Student: A glutamate on one helix of our target, a RelE family protein from a bacterial toxin-antitoxin system, has four side chains of a nanobody binder gathered around it.

The target sequence is: MNKDYEIHYLPLFQDDLMKTVYYISNILENPDAALKLVDDVEKVILKRSQNPLSFEPFRSKHKRKHSYYRIYIRNYVIFYVVIGNVMEVRRFLYNKRDISEYL

The starting nanobody is: QVQLQESGGGLVQAGGSLRLSCAASGFIFSLADIGWYRQAPGKEREFVAAIFRIGVILYADSVKGRFTISRDNAKNTVYLQMNSLKPEDTAVYYCAARLVVGGSYLKYWGQGTQVTVSS

Co-folded model of the target and the binder:
């Protein structure tokens, strides 16, 4: 039986994504690419929400109550945690080798 | 049954303002992306603005700074505030809703509302 997870987006994730969307749409003057990115981000999050715990958690040096998980999309990474039946989407970051300074 | 009902269109002088409304029913409003598109005579339907369920807002370059999209989840309604209207904004404006089911989008369109901007 598939478990239905609620998806919650933190304001910080929304701000992260909006900055990238603004850059693509307004600075690069490519609103079609910005729209495509948002569509793809929604799709990968929805797909992951069907089995959010079945992927390798992100290794962290800090003690945390909840394991962080990753979704890779293009040159970006999305971080989320699972709390009960909630998939809480926390960050949308450019995929660098060292991203700890942003978490 | 999914329904989208646009309202608020009309005739307005250049430089004027209009507020379009899109009342939605028959689906879970907070789980949909809602957007506005427009079609001028003899032209393809074009994107105007969208408010996504993930909280992101996007505008076409041609309307940025003049139009504002907003959402009232309690009333299941999306608004498009159009300021500083120009004759080239003349078009039929359509509300559209998108739902993601099994990795595919289902799109639903309203009937449209005419906006005419006179010089």
């Amino acid at each position: 039986m598939n478990k239905d997870y609620e998806i919650h987006y933190l304001p910080l994730f929304q701000d992260d994504l909006m900055k990238t969307v603004y850059y693509i749409s307004n600075i690069l003057e490519n609103p079609d690419a910005a729209l495509k990115l948002v569509d793809d981000v929604e799709k990968v999050i929805l797909k992951r929400s069907q089995n959010p715990l079945s992927f390798e958690p992100f290794r962290s040096k800090h003690k945390r109550k909840h394991s962080y998980y990753r979704i890779y999309i293009r040159n970006y990474v999305i971080f989320y945690v699972v709390i009960g039946n909630v998939m809480e989407v926390r960050r949308f970051l450019y995929n660098k080798r060292d991203i700890s300074e942003y978490l | 049954q999914v329904q989208l009902q646009e309202s608020g269109g009309g005739l307005v002088q250049a430089g004027g303002s209009l507020r379009l409304s899109c009342a939605a029913s028959g689906f879970i409003f907070s789980l949909a992306d809602i957007g506005w598109y427009r079609q001028a005579p003899g032209k393809e339907r074009e994107f105007v603005a969208a408010i996504f369920r993930i909280g992101v807002i996007l505008y076409a370059d041609s309307v940025k700074g003049r139009f504002t999209i907003s959402r009232d989840n309690a009333k299941n309604t999306v608004y498009l505030q159009m300021n500083s209207l120009k004759p080239e904004d003349t078009a039929v404006y359509y509300c559209a809703a998108r739902l993601v089911v099994g990795g595919s989008y289902l799109k639903y369109w309203g009937q449209g509302t005419q906006v005419t901007v006179s010089s």

What surrounds that glutamate?

Tutor: That is target Glu42, numbering each chain sequentially, without an antibody scheme. Nearby, target Tyr9, Leu17, Met18, Leu35 and Val38 form a nonpolar surface under the nanobody's CDR2 loop, while CDR3 meets target Asp39, Lys43 and Leu46. All structures and outcomes here are computed, and none is measured in a laboratory. Each trial is compared with the working design, the best so far.

Student: What does p.Gly55Val do in CDR2?

Tutor: It is predicted to be damaging. The glycine only grazes target Gln14, and with valine the nanobody has no reliable placement. The loop may need glycine's flexibility or small size.

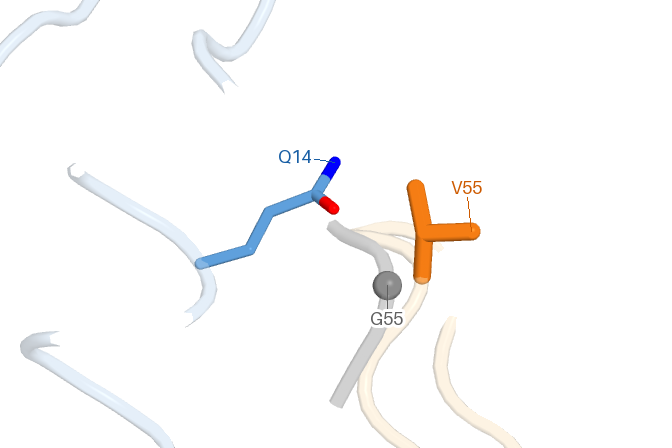
The p.Gly55Val swap near target Gln14, with the old side chain gray, the new one orange and the target blue. These views use one predicted model apiece and draw its polar contacts as dashes; the text goes by what most predictions agree on, which may be fewer bonds.

Student: And p.Arg53Val with p.Ile57Thr, in the same loop?

Tutor: The pair is predicted to be tolerated, without a gain, so it is not kept. Arginine rests against target Glu42, whereas valine just brushes Glu42 and Tyr9. Position 57 skims target Met18 either way, and binder Ile54 picks up target Val38. Neither original side chain seems essential.

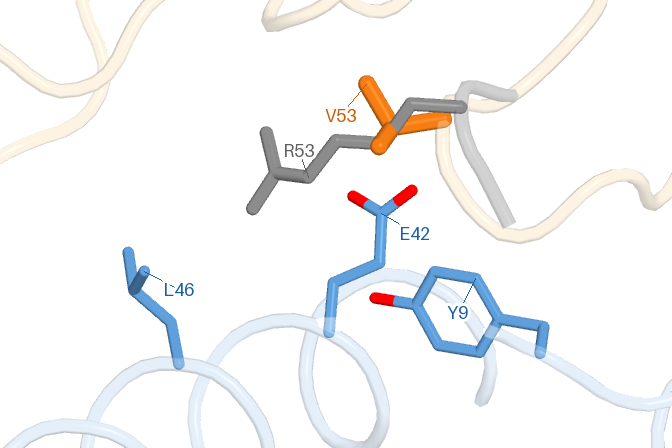
The p.Arg53Val swap beside target Tyr9, Glu42 and Leu46.

Student: What about p.Asp33Ile in CDR1 together with p.Arg53Ile?

Tutor: That is predicted to be severely damaging. Binder Asp33 sits near target Glu42, so removing a like charge might look helpful, yet no dependable binding arrangement remains. Since position 53 accepts valine, suspicion falls on losing Asp33, but this trial cannot separate the swaps.

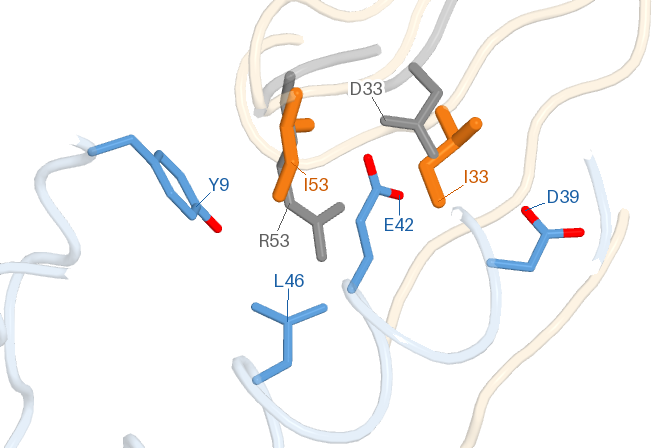
The p.Arg53Ile and p.Asp33Ile swaps with target Tyr9, Asp39, Glu42 and Leu46.

Student: How does p.Ile54Tyr fare in CDR2?

Tutor: A damaging effect is predicted. Isoleucine nestles among target Tyr9, Leu17 and Glu42, with a backbone hydrogen bond to Gln14. With tyrosine the complex becomes uncertain, probably because the ring is too bulky.

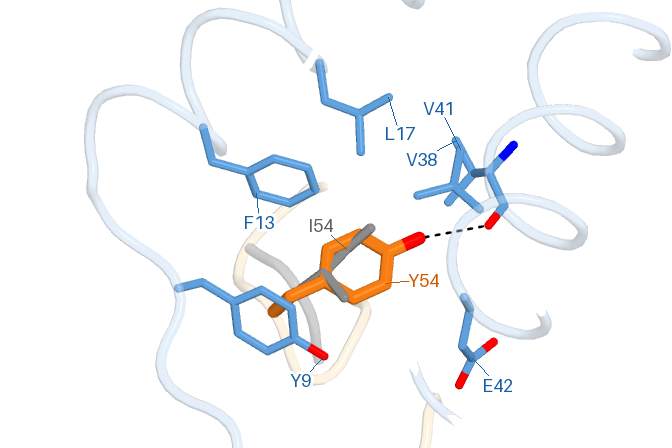
The p.Ile54Tyr swap among target Tyr9, Phe13, Leu17 and Glu42.

Student: And nearby p.Val56Thr?

Tutor: It too is predicted to be damaging. Valine lies against target Leu17 and Met18, and the threonine variant cannot be placed with confidence. The shapes are similar, so the likely cost is a hydroxyl on a greasy surface.

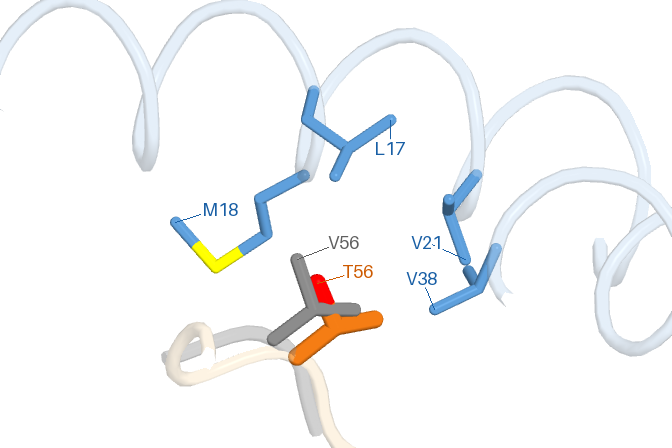
The p.Val56Thr swap facing target Leu17, Met18, Val21 and Val38.

Student: What happens with p.Phe52Asn, also in CDR2?

Tutor: The swap is predicted to be strongly damaging. The ring covers target Leu35, Val38 and Glu42. Small, polar asparagine presumably cannot replace that broad contact, and no convincing complex emerges.

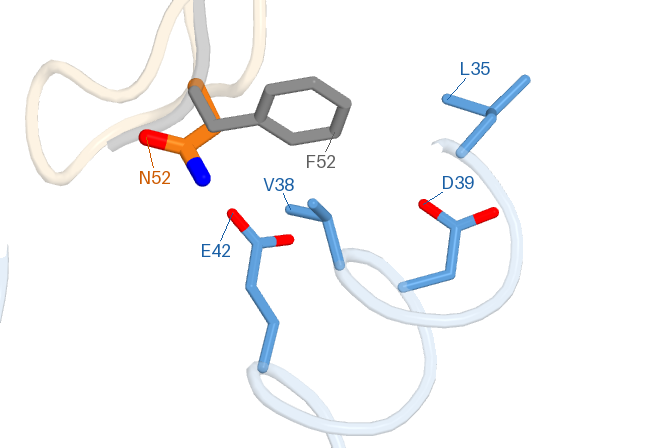
The p.Phe52Asn variant laid onto the earlier design's pose, near target Leu35, Val38, Asp39 and Glu42.

Student: Suppose p.Phe52Lys comes with p.Tyr105Asn in CDR3?

Tutor: Together they are predicted to be damaging. Besides the ring at 52, the binder gives up a tyrosine that touches target Lys43 and hydrogen-bonds to the backbone of Asp39. Lysine could in principle pair with nearby acids, but the placement is unreliable, and neither swap can be blamed alone.

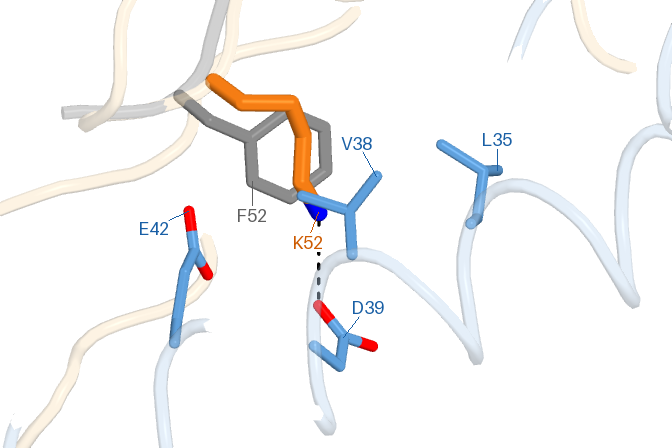
The p.Phe52Lys swap near target Leu35, Val38, Asp39 and Glu42.

Student: What about p.Ile54Val with p.Ile57Trp?

Tutor: This pair is predicted to be highly advantageous, and both swaps enter the working design. Valine keeps the contacts with target Tyr9, Leu17 and Glu42, though the backbone bond to Gln14 goes. Tryptophan settles against target Met18, which isoleucine hardly reaches, and aromatic rings generally suit methionine's sulfur. Binder Leu58 also gains target Val21, and binder Lys64 hydrogen-bonds to the side chain and backbone of target Ser25. This trial alone cannot divide the credit.

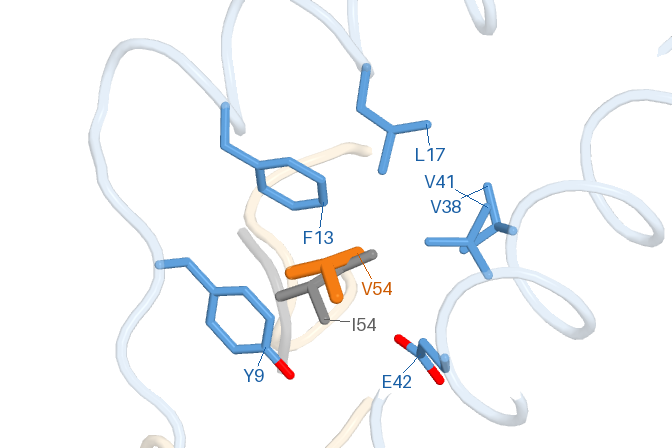
The p.Ile54Val swap among target Tyr9, Phe13, Leu17 and Glu42.

Student: How does p.Tyr59Gln in CDR2 compare with that design?

Tutor: It is predicted to be damaging. Tyrosine only skirts target Ser25 and Pro31, and glutamine makes no lasting contact. Binder Lys64 also loses its bonds to Ser25, so the tyrosine may help position this stretch of the nanobody.

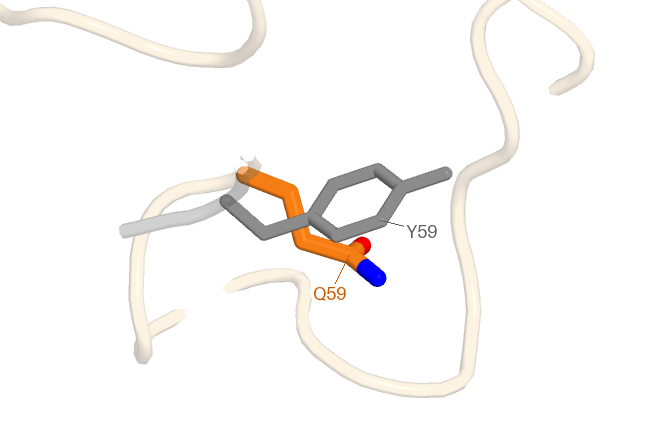
The p.Tyr59Gln swap, with no target residue close enough to be drawn.

Student: And p.Arg98Pro in CDR3?

Tutor: Damaging, according to the prediction. In the working design, arginine forms salt bridges with target Asp39 and Glu42, while proline holds on to nothing. Binder Val100 also loses target Leu46, and binder Tyr105 loses target Lys43, suggesting a disturbed loop as well as a missing charge.

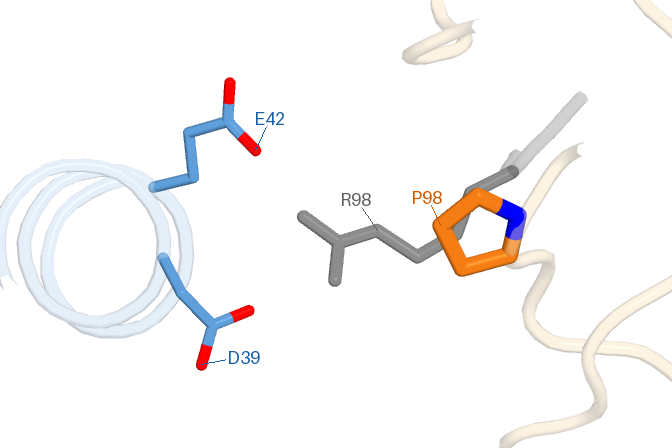
The p.Arg98Pro swap opposite target Asp39 and Glu42.

Student: What does p.Trp57Thr do?

Tutor: It is predicted to be very damaging. Threonine only brushes target Met18 and Val21, and a new hydrogen bond from binder Lys64 to target Asn26 does not compensate. This isolates position 57 and suggests that tryptophan's cover of Met18 supplies much of the earlier pair's gain.

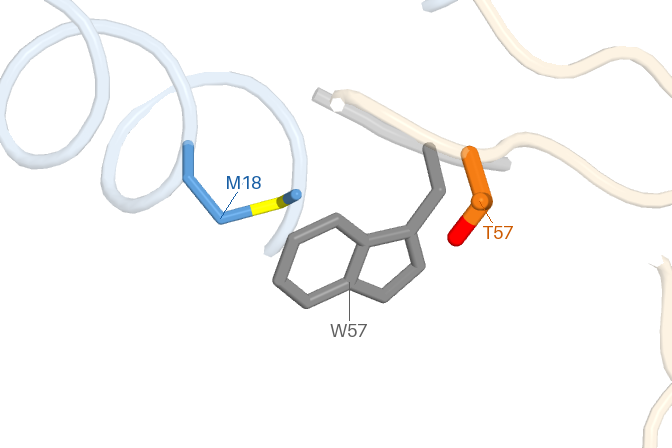
The p.Trp57Thr swap beside target Met18.

Student: What of p.Val100Leu in CDR3?

Tutor: The swap is predicted to be advantageous and joins the working design. Valine reaches only target Leu46, while the longer leucine also meets Glu42 and Lys43, plausibly along their hydrocarbon stems. Binder Tyr105 gains contact with target Asp39. The gain comes despite losses: binder Phe47 leaves target Leu35, binder Asp61 leaves target Pro31, and binder Arg98 loses its bridge to Glu42.

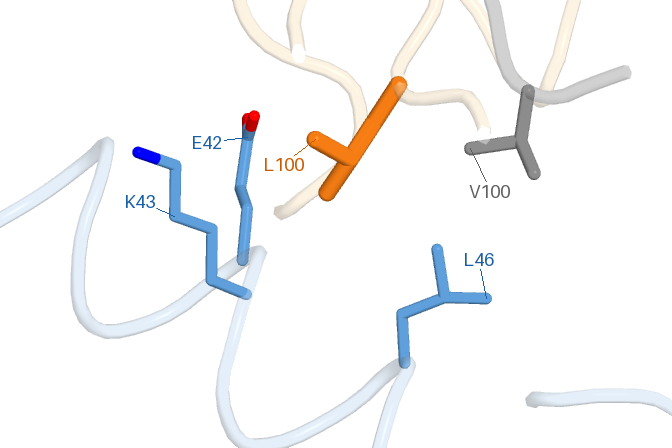
The p.Val100Leu swap against target Glu42, Lys43 and Leu46.

Student: And p.Tyr105Val?

Tutor: It is predicted to be tolerated, leaving the working design unchanged. Tyrosine now lies against target Asp39 and Lys43 and hydrogen-bonds to Glu42, whereas valine keeps only Asp39. Among other shifts, binder Leu100 loses Glu42, while binder Val54 and Asp61 gain target Phe13 and Pro31, respectively. These changes may roughly cancel.

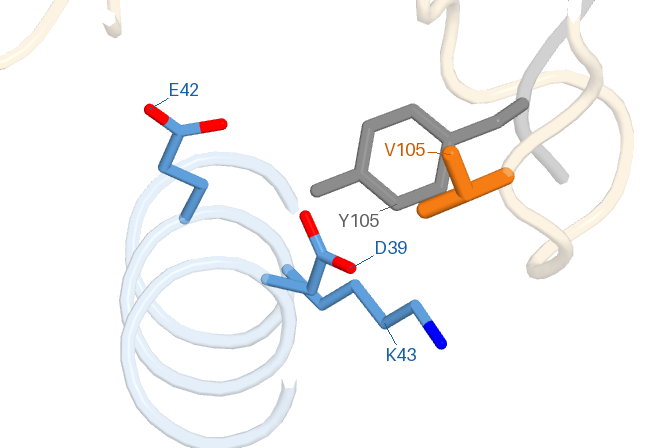
The p.Tyr105Val swap near target Asp39, Glu42 and Lys43.

Student: What if p.Trp57Thr is combined with p.Tyr105Phe?

Tutor: A severely damaging result is predicted. Threonine again scarcely reaches target Met18, and phenylalanine keeps target Asp39 and Lys43 without the bond to Glu42. Binder Leu58 loses target Val21 and Ala34, and binder Leu100 loses Glu42. Losing tryptophan is the likely cause, since that swap does comparable harm alone.

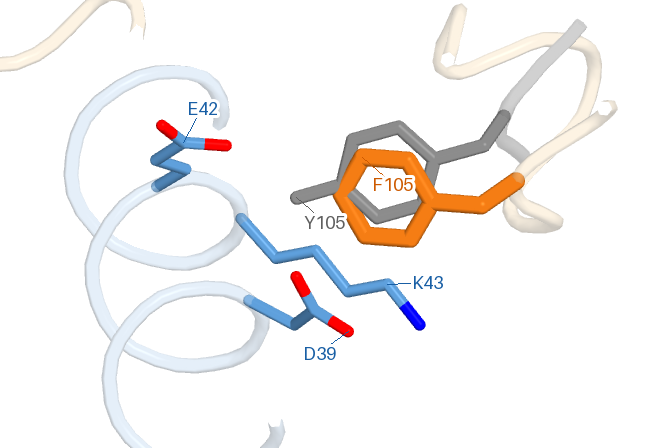
The p.Tyr105Phe swap near target Asp39, Glu42 and Lys43.

Student: How does p.Val54Phe fare?

Tutor: It is predicted to be strongly damaging. Valine fits among target Tyr9, Leu17 and Glu42, but phenylalanine leaves the nanobody's placement in doubt. As with tyrosine at this position, the ring probably lacks room.

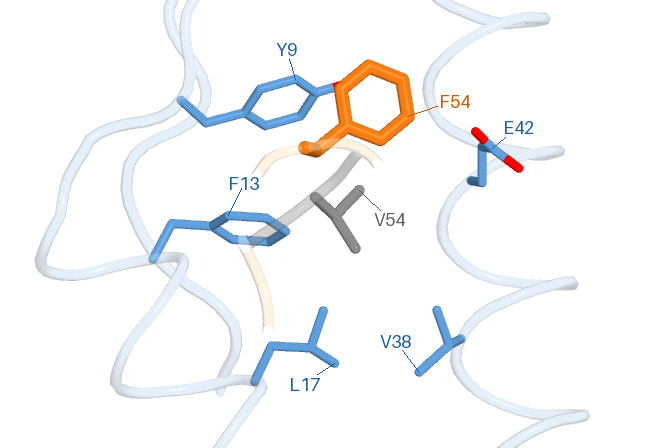
The p.Val54Phe swap among target Tyr9, Phe13, Leu17 and Glu42.

Student: How about p.Leu58Ile in CDR2?

Tutor: This is predicted to be advantageous and is carried forward. Isoleucine retains target Val21, Ala34 and Leu35 and adds Pro31. In the binder's framework, Phe47 regains target Leu35 and Asp61 regains target Pro31. Leucine and isoleucine are the same size, so branching nearer the backbone seems to fit this nonpolar patch better.

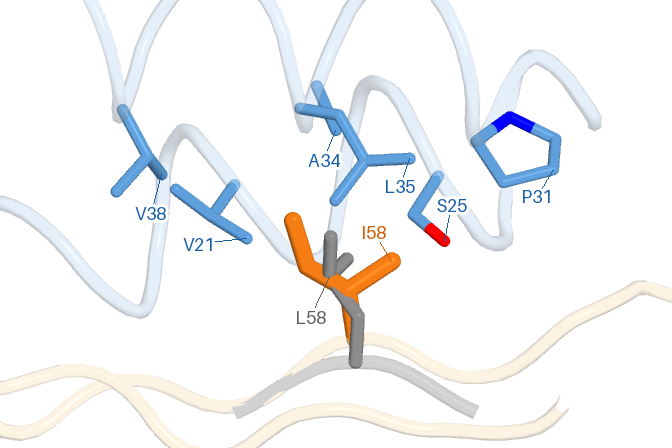
The p.Leu58Ile swap against target Val21, Pro31, Ala34 and Leu35.

Student: What does p.Tyr105Phe do alone?

Tutor: It is predicted to be tolerated, without a gain, so tyrosine stays. The ring still meets target Asp39 and Lys43, and only the hydrogen bond to Glu42 disappears. That bond apparently contributes little, consistent with the valine result.

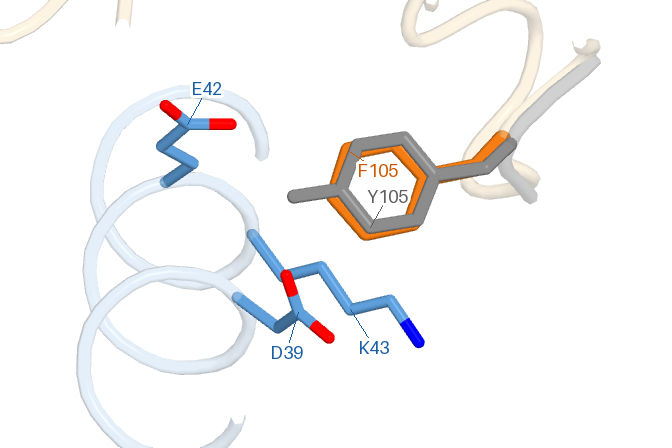
The p.Tyr105Phe swap beside target Asp39, Glu42 and Lys43.

Student: And p.Phe52Leu?

Tutor: That swap is predicted to be severely damaging. Phenylalanine covers target Leu35 and Val38, and leucine yields no trustworthy placement. Being nonpolar seems insufficient, so the ring's size and flatness probably matter.

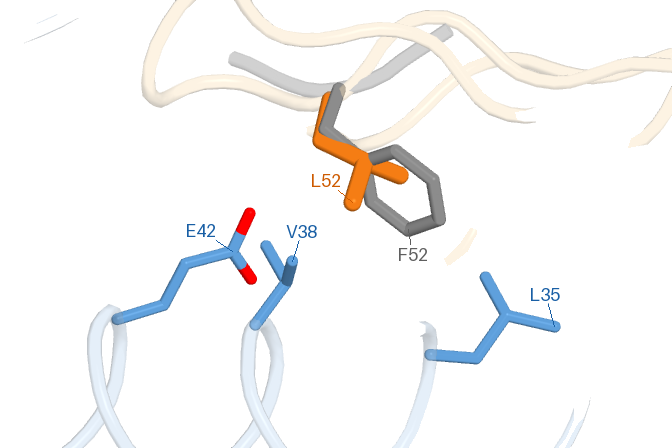
The p.Phe52Leu swap near target Leu35, Val38 and Glu42.

Student: What about p.Phe52Tyr with p.Val54Leu?

Tutor: They are predicted to be very damaging. Tyrosine keeps target Val38 but loses Leu35, while leucine adds target Val41 and a backbone bond to Gln14. The nanobody shifts, gaining hydrogen bonds to target Asn26, but binder Phe47 loses Leu35 and binder Ile58 loses target Pro31. Either enlargement could be crowding the interface.

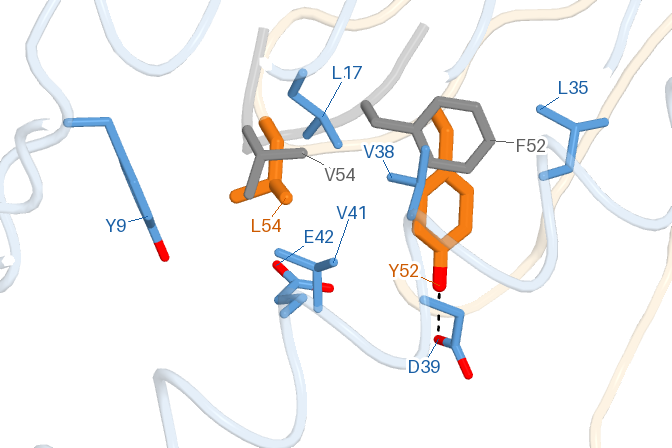
The p.Val54Leu and p.Phe52Tyr swaps with target Tyr9, Leu17, Leu35, Val38 and Val41.

Student: Which design is best overall?

Tutor: The one carrying p.Ile54Val, p.Ile57Trp, p.Leu58Ile and p.Val100Leu. It is predicted to be far better than the start, with a confidently modelled interface.

Its sequence is: QVQLQESGGGLVQAGGSLRLSCAASGFIFSLADIGWYRQAPGKEREFVAAIFRVGVWIYADSVKGRFTISRDNAKNTVYLQMNSLKPEDTAVYYCAARLLVGGSYLKYWGQGTQVTVSS

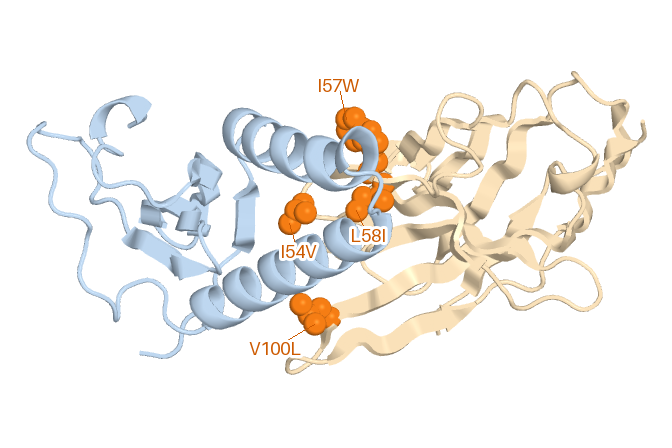
The final complex, with the target pale blue, the binder pale orange and side chains that differ from the start as orange spheres.

Student: What does this target want from a binder?

Tutor: The predictions favor a closely fitted, nonpolar CDR2: Phe52 over target Leu35 and Val38, compact aliphatic residues at 54 and 56 around target Leu17, Trp57 on target Met18, and Ile58 by target Val21 and Pro31. In CDR3 they favor Arg98 opposite target Asp39 and Leu100 spanning target Glu42, Lys43 and Leu46, while position 105 accepts tyrosine, phenylalanine or valine. They also favor keeping binder Gly55, Tyr59 and, less certainly, Asp33. They argue against replacing Phe52, placing a ring at 54, adding a hydroxyl at 56, shrinking Trp57 or putting proline at 98.